Mutating an antibody Fv against a Mycolicibacterium SRPBCC family protein

The target is an SRPBCC family protein from Mycolicibacterium.

Target sequence: MAHVEATALVDRNIDELWREIGPFHAVAEWHPMLARVEGSGDEIGALRAAETRDNQHQVERLIALNPEDHRYRYEIMSTDMPVDHYVGDFSARPEDGQHSTVIWSADFEVTAGDETEVASMVRRFLASGVENLARRYA

Starting Fv, numbered sequentially along each chain: VH: QVQLVQSGAEVKKPGASVKVSCKAFGYTFTSYYIHWVRQAPGQGLEWVGWINPDSGDTNYAQKFQGRVTMTRDTSISTAYMELSRLRSDDTAVYYCARERHNLVGLDIWGQGTMVTVSS VL: DIQMTQSPSSVSASVGDRVTIACRASESIMRVLNWYQQRPGKAPQLLIYAASNLHSGVPSRFSGSGSGTDFTLTINSLQPEDFATYYCQQILFEPATFGGGTKLEIK

The predicted pose of the binder on its target:
């Protein structure tokens, strides 16, 4: 079981930030590597299908939602990546009234290829997202 | 062997209710969503909704909202669909089907339950 | 709701023929598209998931393609057991919706 995490400090109040990035479907609006995301609903059980700019595909299901803690968890239902049992965890916490830390992590099994290389690829995907959030609100 | 076995055919009058059961064999019941799909005689397939057997969460197609209730009993690995205020156009075969974890498709179907609504 | 339009609604073909069935979604469903085969009097059976992946035990003469809104099921070298009704389905948006079906008949 591999674990990766990316974090970034974002110049935005937690409530304002979460309204913009907290909806499950919103990831394509802020993640620079995603070409499109389709799906509906921000309720537990909702699916989102994502396509990257380099034509990788996955489908994810929202499995836990805690808006009071600014957090959701999801699992991969289908993916082009060599991973299985993938659970993602996306959250933010306030640092002060003008700043928040975004935390994005994943736990998964690598099913083919080098574990370190696959884990680095996953981490770069998460990091690209949260670092772009830091740039957008700078 | 992995299978879903449904309760037998039902004949009902308009205004009544029907409850169809779907018992799972050969896999961990709580690990997979159960969908309900119906097919009127000579017609295509129509989605009714799903239940997550682990949590009990449900989602229903809008046209059945308020008339359908999906439940489960995890101790006997059985899902249920109850449809109330039956009309003649509810006459159909009702299927339960398992949504396969790690693929987004209905991979195991029950044999179907014919529900006939006649006055 | 996402409308799934299948064409043709029926087709008459001979054993050994190649048949192509189309499915069009009213909005993009990415590649979250399933194909099912239903023989008369039987429950549907999954053939293809995620537009192009053959389900376990499905013969290689079946193939699927497409992404976005336009999808195709192809059956190469039809066999007697392939005469059935075929349905596409999207499951990405709720309600999940099926195409109207394509009945494949022996000529």
């Amino acid at each position: 079981m591999a674990h990766v995490e990316a974090t970034a400090l974002v110049d935005r109040n937690i409530d304002e930030l979460w309204r913009e990035i907290g909806p499950f479907h919103a990831v394509a609006e802020w993640h620079p590597m995603l070409a499109r995301v389709e799906g509906s609903g921000d309720e537990i059980g909702a699916l989102r299908a994502a396509e990257t700019r380099d034509n990788q595909h996955q489908v994810e299901r929202l499995i836990a939602l805690n808006p009071e803690d600014h957090r959701y968890r999801y699992e991969i239902m289908s993916t082009d990546m060599p991973v299985d049992h993938y659970v993602g965890d996306f959250s933010a916490r306030p640092e002060d009234g003008q700043h928040s830390t975004v935390i994005w992590s994943a736990d998964f099994e690598v099913t083919a290829g080098d574990e370190t290389e696959v884990a680095s690829m996953v981490r770069r995907f998460l990091a690209s997202g949260v670092e772009n959030l830091a740039r957008r609100y700078a | 062997q992995v299978q879903l076995v449904q309760s037998g055919a039902e004949v009902k009058k308009p205004g009544a209710s029907v409850k169809v059961s779907c018992k799972a064999f050969g896999y961990t019941f709580t690990s997979y969503y159960i969908h309900w799909v119906r097919q009127a005689p000579g017609q295509g397939l129509e989605w009714v909704g799903w239940i997550n057997p682990d949590s009990g969460d449900t989602n229903y197609a809008q046209k059945f909202q308020g008339r359908v209730t999906m439940t489960r009993d995890t101790s006997i690995s059985t899902a249920y669909m109850e449809l109330s205020r039956l009309r003649s156009d509810d006459t159909a075969v009702y299927y339960c089907a398992r949504e396969r974890h790690n693929l987004v498709g209905l991979d195991i179907w029950g044999q179907g339950t014919m529900v006939t609504v006649s006055s | 709701d996402i409308q799934m339009t299948q064409s043709p609604s029926s087709v008459s073909a001979s054993v050994g023929d190649r048949v192509t069935i189309a499915c069009r979604a009213s909005e993009s469903i990415m590649r979250v598209l399933n194909w099912y085969q239903q023989r008369p009097g039987k429950a549907p059976q999954l053939l293809i998931y995620a537009a192009s992946n053959l389900h376990s035990g499905v013969p290689s003469r079946f193939s699927g393609s497409g992404s976005g809104t336009d999808f195709t099921l192809t059956i190469n070298s039809l066999q007697p057991e392939d005469f059935a009704t075929y349905y596409c389905q999207q499951i990405l948006f709720e309600p999940a919706t099926f195409g109207g079906g394509t009945k494949l008949e022996i000529k």

Nothing here is measured in a lab: every structure is predicted, and every effect is judged by a computed score.

The first mutant combines heavy Y33T in CDR-H1 with light F93L in CDR-L3, and is expected to hurt. Originally, heavy Tyr33 rests against target Arg61, and light Phe93 covers target Glu38, Gly39 and Ser40. The smaller side chains may cover too little, but the mutant cannot be placed reliably. The starting Fv remains the parent sequence.

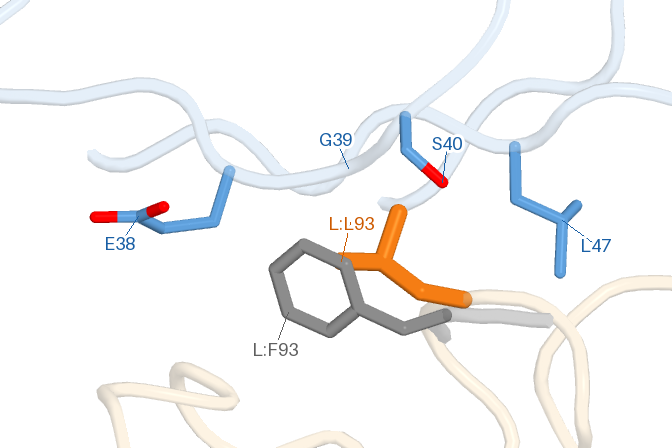
Light F93L overlaid on the parent's pose near target Glu38, Gly39, Ser40 and Leu47, with the old side chain gray, the new orange and the target blue. Dashes in these pictures mark polar contacts in a single prediction; some don't hold up in repeat predictions, and the text doesn't count them.

With heavy Y32H in CDR-H1 and heavy N102G in CDR-H3, the modelled interaction gets much stronger. Neither residue at heavy 32 keeps a steady target contact. Heavy Asn102 hydrogen bonds to target Asp84, whereas the glycine bonds backbone to backbone with target Met77. A smaller residue may let the loop approach that strand, though the mutations' effects cannot be separated. Both enter the parent sequence.

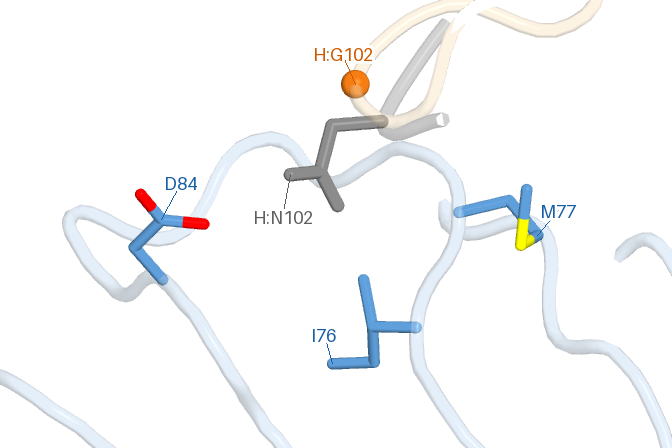
Heavy N102G with target Ile76, Met77 and Asp84.

Light M30L in CDR-L1 is expected to help. Leucine keeps methionine's contacts with target Arg36, Glu38, Ala49 and Ala50 but drops Glu51, while light Phe93 picks up contact with target Glu38. A compact, branched hydrophobe probably fits better over the two small alanines. The mutation is kept.

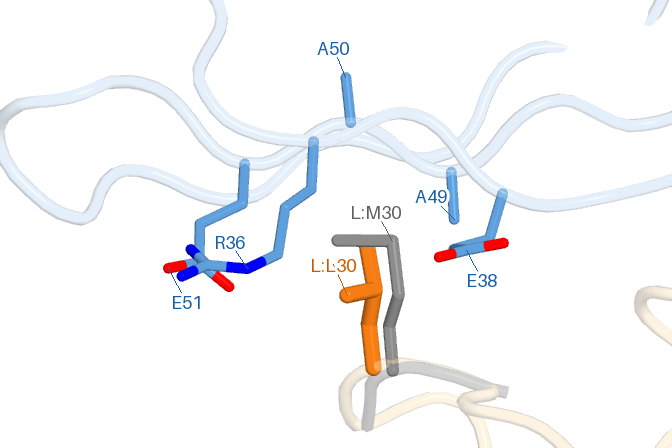
Light M30L among target Arg36, Glu38, Ala49, Ala50 and Glu51.

Light F93H leaves the modelled interaction about the same. Phenylalanine spans target Glu38 through Ser40, while histidine lies against Gly39 alone. Perhaps a flat ring over the glycine's exposed backbone is enough. The parent sequence keeps phenylalanine.

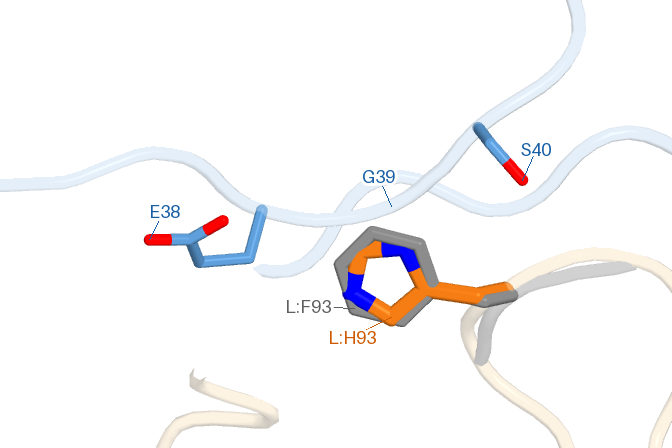
Light F93H beside target Glu38, Gly39 and Ser40.

The mutant pairing heavy R100N in CDR-H3 with light E94T in CDR-L3 is superior by the score. The contacts do not show why: heavy 100 has no consistent partner either way, and light 94 retains its backbone hydrogen bond to target Ser40. Removing a negative charge near target Glu43 is one possible reason. Both mutations carry forward.

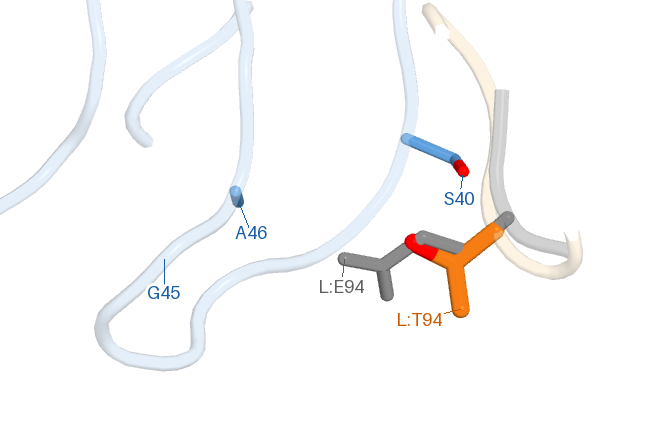
Light E94T with target Ser40, Gly45 and Ala46.

Light F93L together with light T94I makes the modelled interaction weaker. Leucine still reaches target Gly39 and Ser40 but loses Glu38, and isoleucine only grazes Ser40 where threonine had a backbone hydrogen bond. Losing the ring, the bond or both could be responsible, and neither mutation is kept.

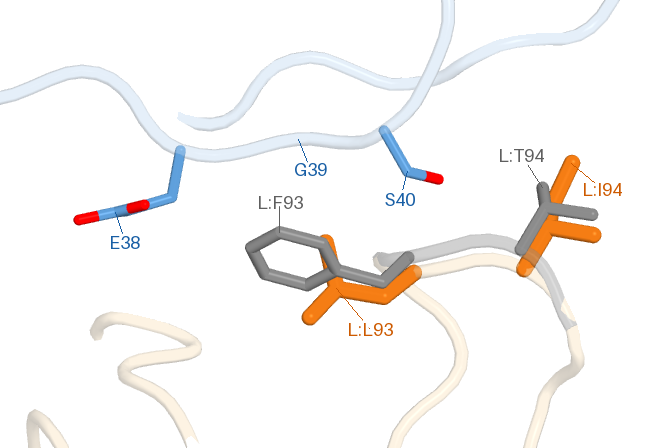
Light F93L and T94I near target Glu38, Gly39 and Ser40.

Heavy W50E in CDR-H2 plus light T94H is inferior by the score. Heavy 50 trades tryptophan's packing against target Gly45 for a salt bridge with target Arg61, and light 94 trades its backbone bond to target Ser40 for a hydrogen bond to Glu43. The new polar pairings apparently do not repay what is lost, so the parent sequence stands.

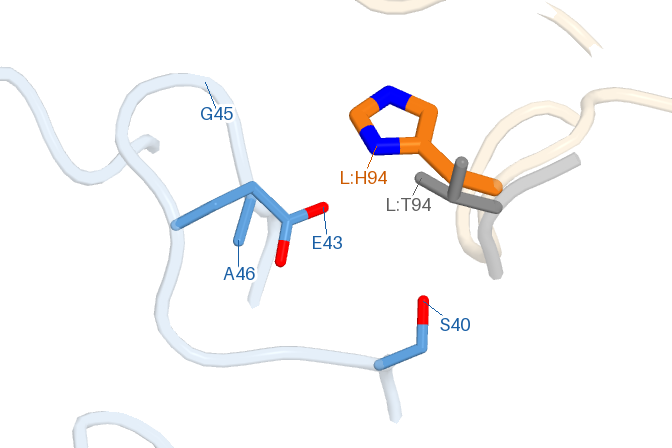
Light T94H with target Ser40, Glu43, Gly45 and Ala46.

Heavy L103E in CDR-H3 is expected to make little difference. Neither residue holds a lasting target contact. Nearby, target Met77 gains packing from heavy Val104 and a backbone bond from heavy Gly102, which the current parent no longer shows, while heavy His101 loses its hydrogen bond to target Glu75. These shifts may cancel, and leucine stays.

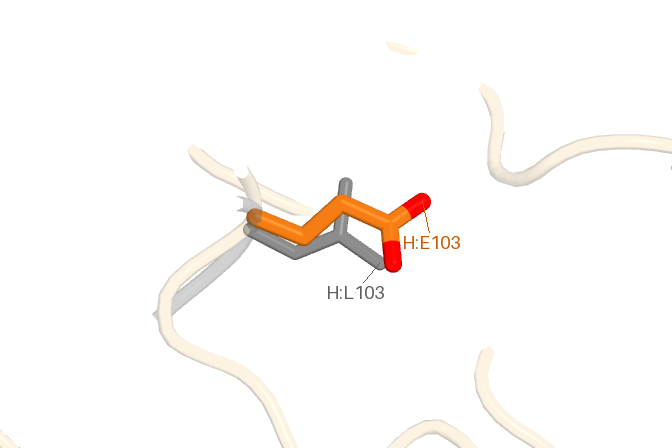
Heavy L103E, with no target residue near enough to draw.

Combining heavy E99M in CDR-H3 with light L30Y is expected to hurt badly. In the parent sequence, heavy Glu99 forms a salt bridge with target Arg61, and light Leu30 sits over target Ala49 and Ala50. Methionine cannot form that bridge and tyrosine may be too bulky, but with no dependable model of this complex, the cause is an inference. Both are discarded.

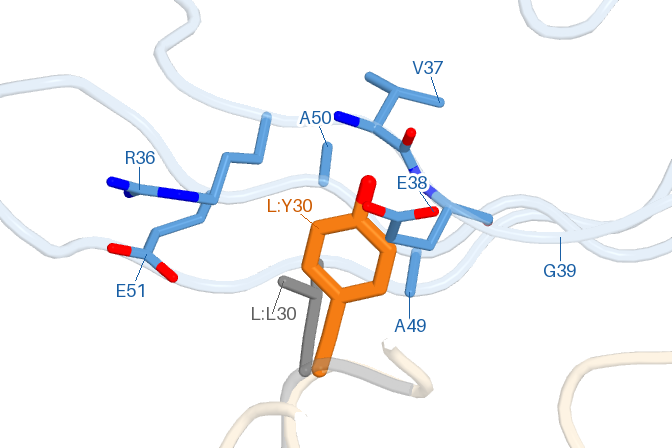
Light L30Y overlaid on the parent's pose, near target Arg36 through Gly39 and Ala49 through Glu51.

With heavy Y33Q and light L30E, the modelled interaction gets much weaker. Heavy Tyr33 now touches target Gly45 and Arg61, and glutamine keeps only Arg61. Light Glu30 retains just Ala49 of leucine's packing partners and, although it hydrogen bonds to target His57, sits close to the negative target Glu51. Lost packing and repulsion plausibly outweigh that bond and a new contact between heavy Val104 and target Met77. The parent sequence is unchanged.

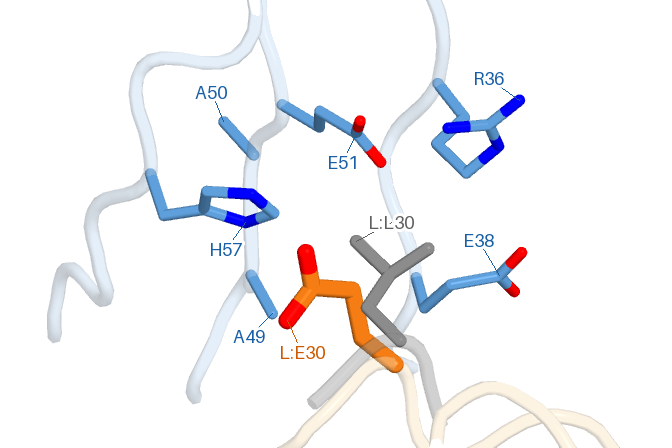
Light L30E among target Arg36, Glu38, Ala49, Ala50, Glu51 and His57.

Heavy Y33W with light I91L in CDR-L3 comes out inferior by the score. Tryptophan meets target Gly45 and Arg61 as tyrosine does, and either residue at light 91 merely brushes target Leu47. The contacts leave the decline unexplained, and the mutant is dropped.

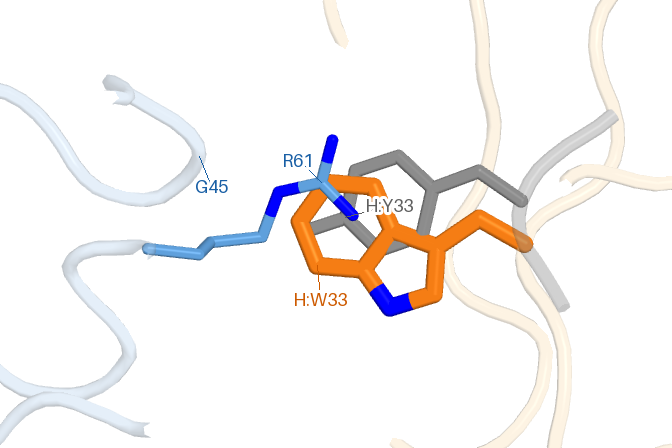
Heavy Y33W beside target Gly45 and Arg61.

Heavy V104Y in CDR-H3 alongside light F93W is expected to hurt. Both larger residues keep the old partners, target Val59 for heavy 104 and Glu38 through Ser40 for light 93, but heavy His101 loses its hydrogen bond to target Glu75. L103E loses that bond without penalty, so added bulk may matter more. Neither mutation carries forward.

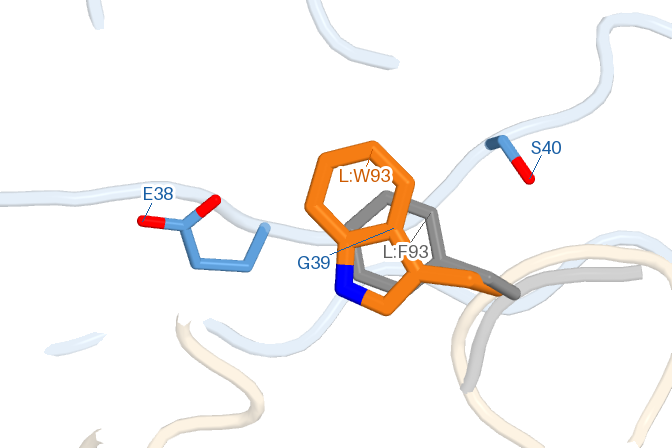
Light F93W with target Glu38, Gly39 and Ser40.

Heavy G102A is about level with the parent sequence by the score. Both glycine and alanine only skim target Met77 and Ser78, and heavy Val104 gains contact with Met77. There seems to be room for a methyl group but no clear benefit, so glycine stays.

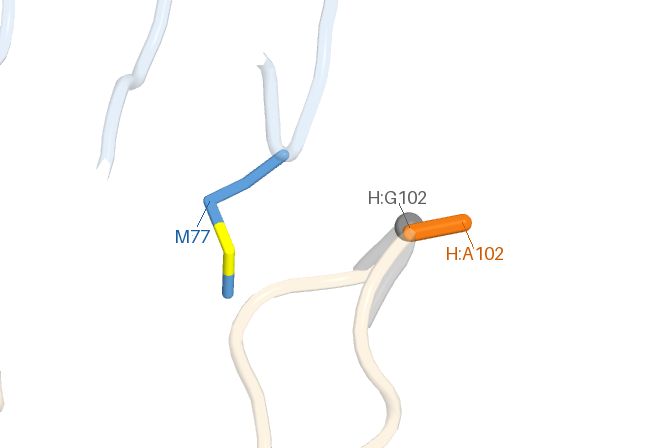
Heavy G102A near target Met77.

Heavy N59D in CDR-H2 with heavy E99A is far inferior by the score. The parent's heavy Asn59 lightly touches target Glu43, so aspartate could be repelled there, while alanine removes the charge that pairs with target Arg61. No trustworthy placement emerges for the mutant, and the blame cannot be divided. It is set aside.

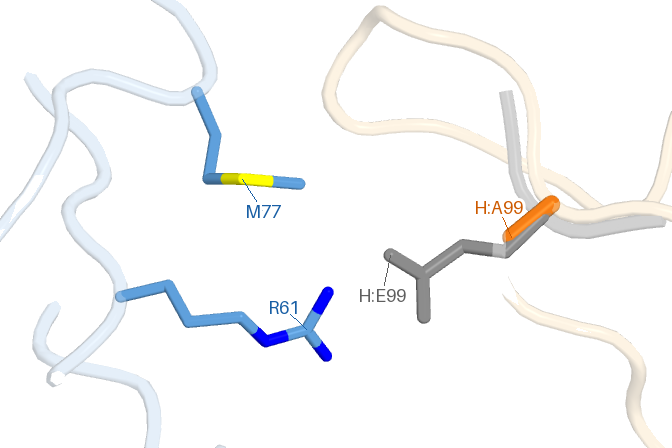
Heavy E99A overlaid on the parent's pose, with target Arg61 and Met77.

The best design carries heavy Y32H, R100N and N102G with light M30L and E94T. Its interface is confidently predicted, and its modelled interaction is much stronger than the starting Fv's.

Final sequence: VH: QVQLVQSGAEVKKPGASVKVSCKAFGYTFTSHYIHWVRQAPGQGLEWVGWINPDSGDTNYAQKFQGRVTMTRDTSISTAYMELSRLRSDDTAVYYCARENHGLVGLDIWGQGTMVTVSS VL: DIQMTQSPSSVSASVGDRVTIACRASESILRVLNWYQQRPGKAPQLLIYAASNLHSGVPSRFSGSGSGTDFTLTINSLQPEDFATYYCQQILFTPATFGGGTKLEIK

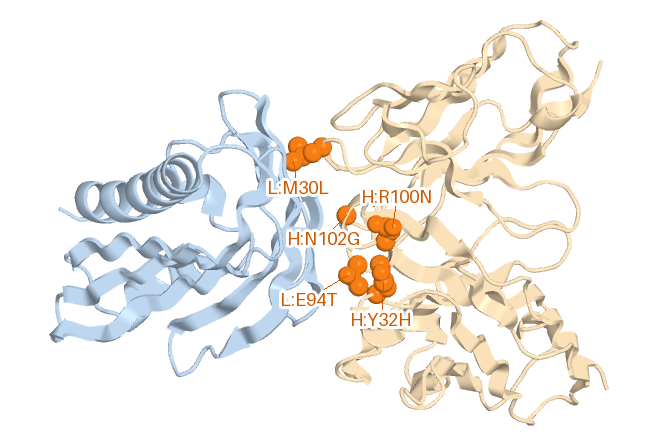
The final complex, with the target pale blue, the Fv pale orange and the mutated side chains as orange spheres.

On the heavy chain, the predictions favor an acid at 99 facing target Arg61, with Tyr33 and Trp50 laying aromatic surface over target Gly45. Heavy His101 engages target Glu75 and Met77, heavy Val104 covers target Val59, and heavy 102 does well as glycine or alanine. On the light chain, they favor a compact hydrophobe at 30 over target Ala49 and Ala50, a modest ring at 93 over target Gly39, and threonine at 94 with its backbone bond to target Ser40. Light Ser28, Arg31 and Leu92 also line the interface, though none is varied here.

The predictions disfavor removing heavy Glu99, placing acids near target Glu43 or Glu51, swapping the contacting aromatics for smaller non-aromatic residues, and enlarging side chains that already fit. These warnings all come from double mutants, so each mutation's own share remains uncertain.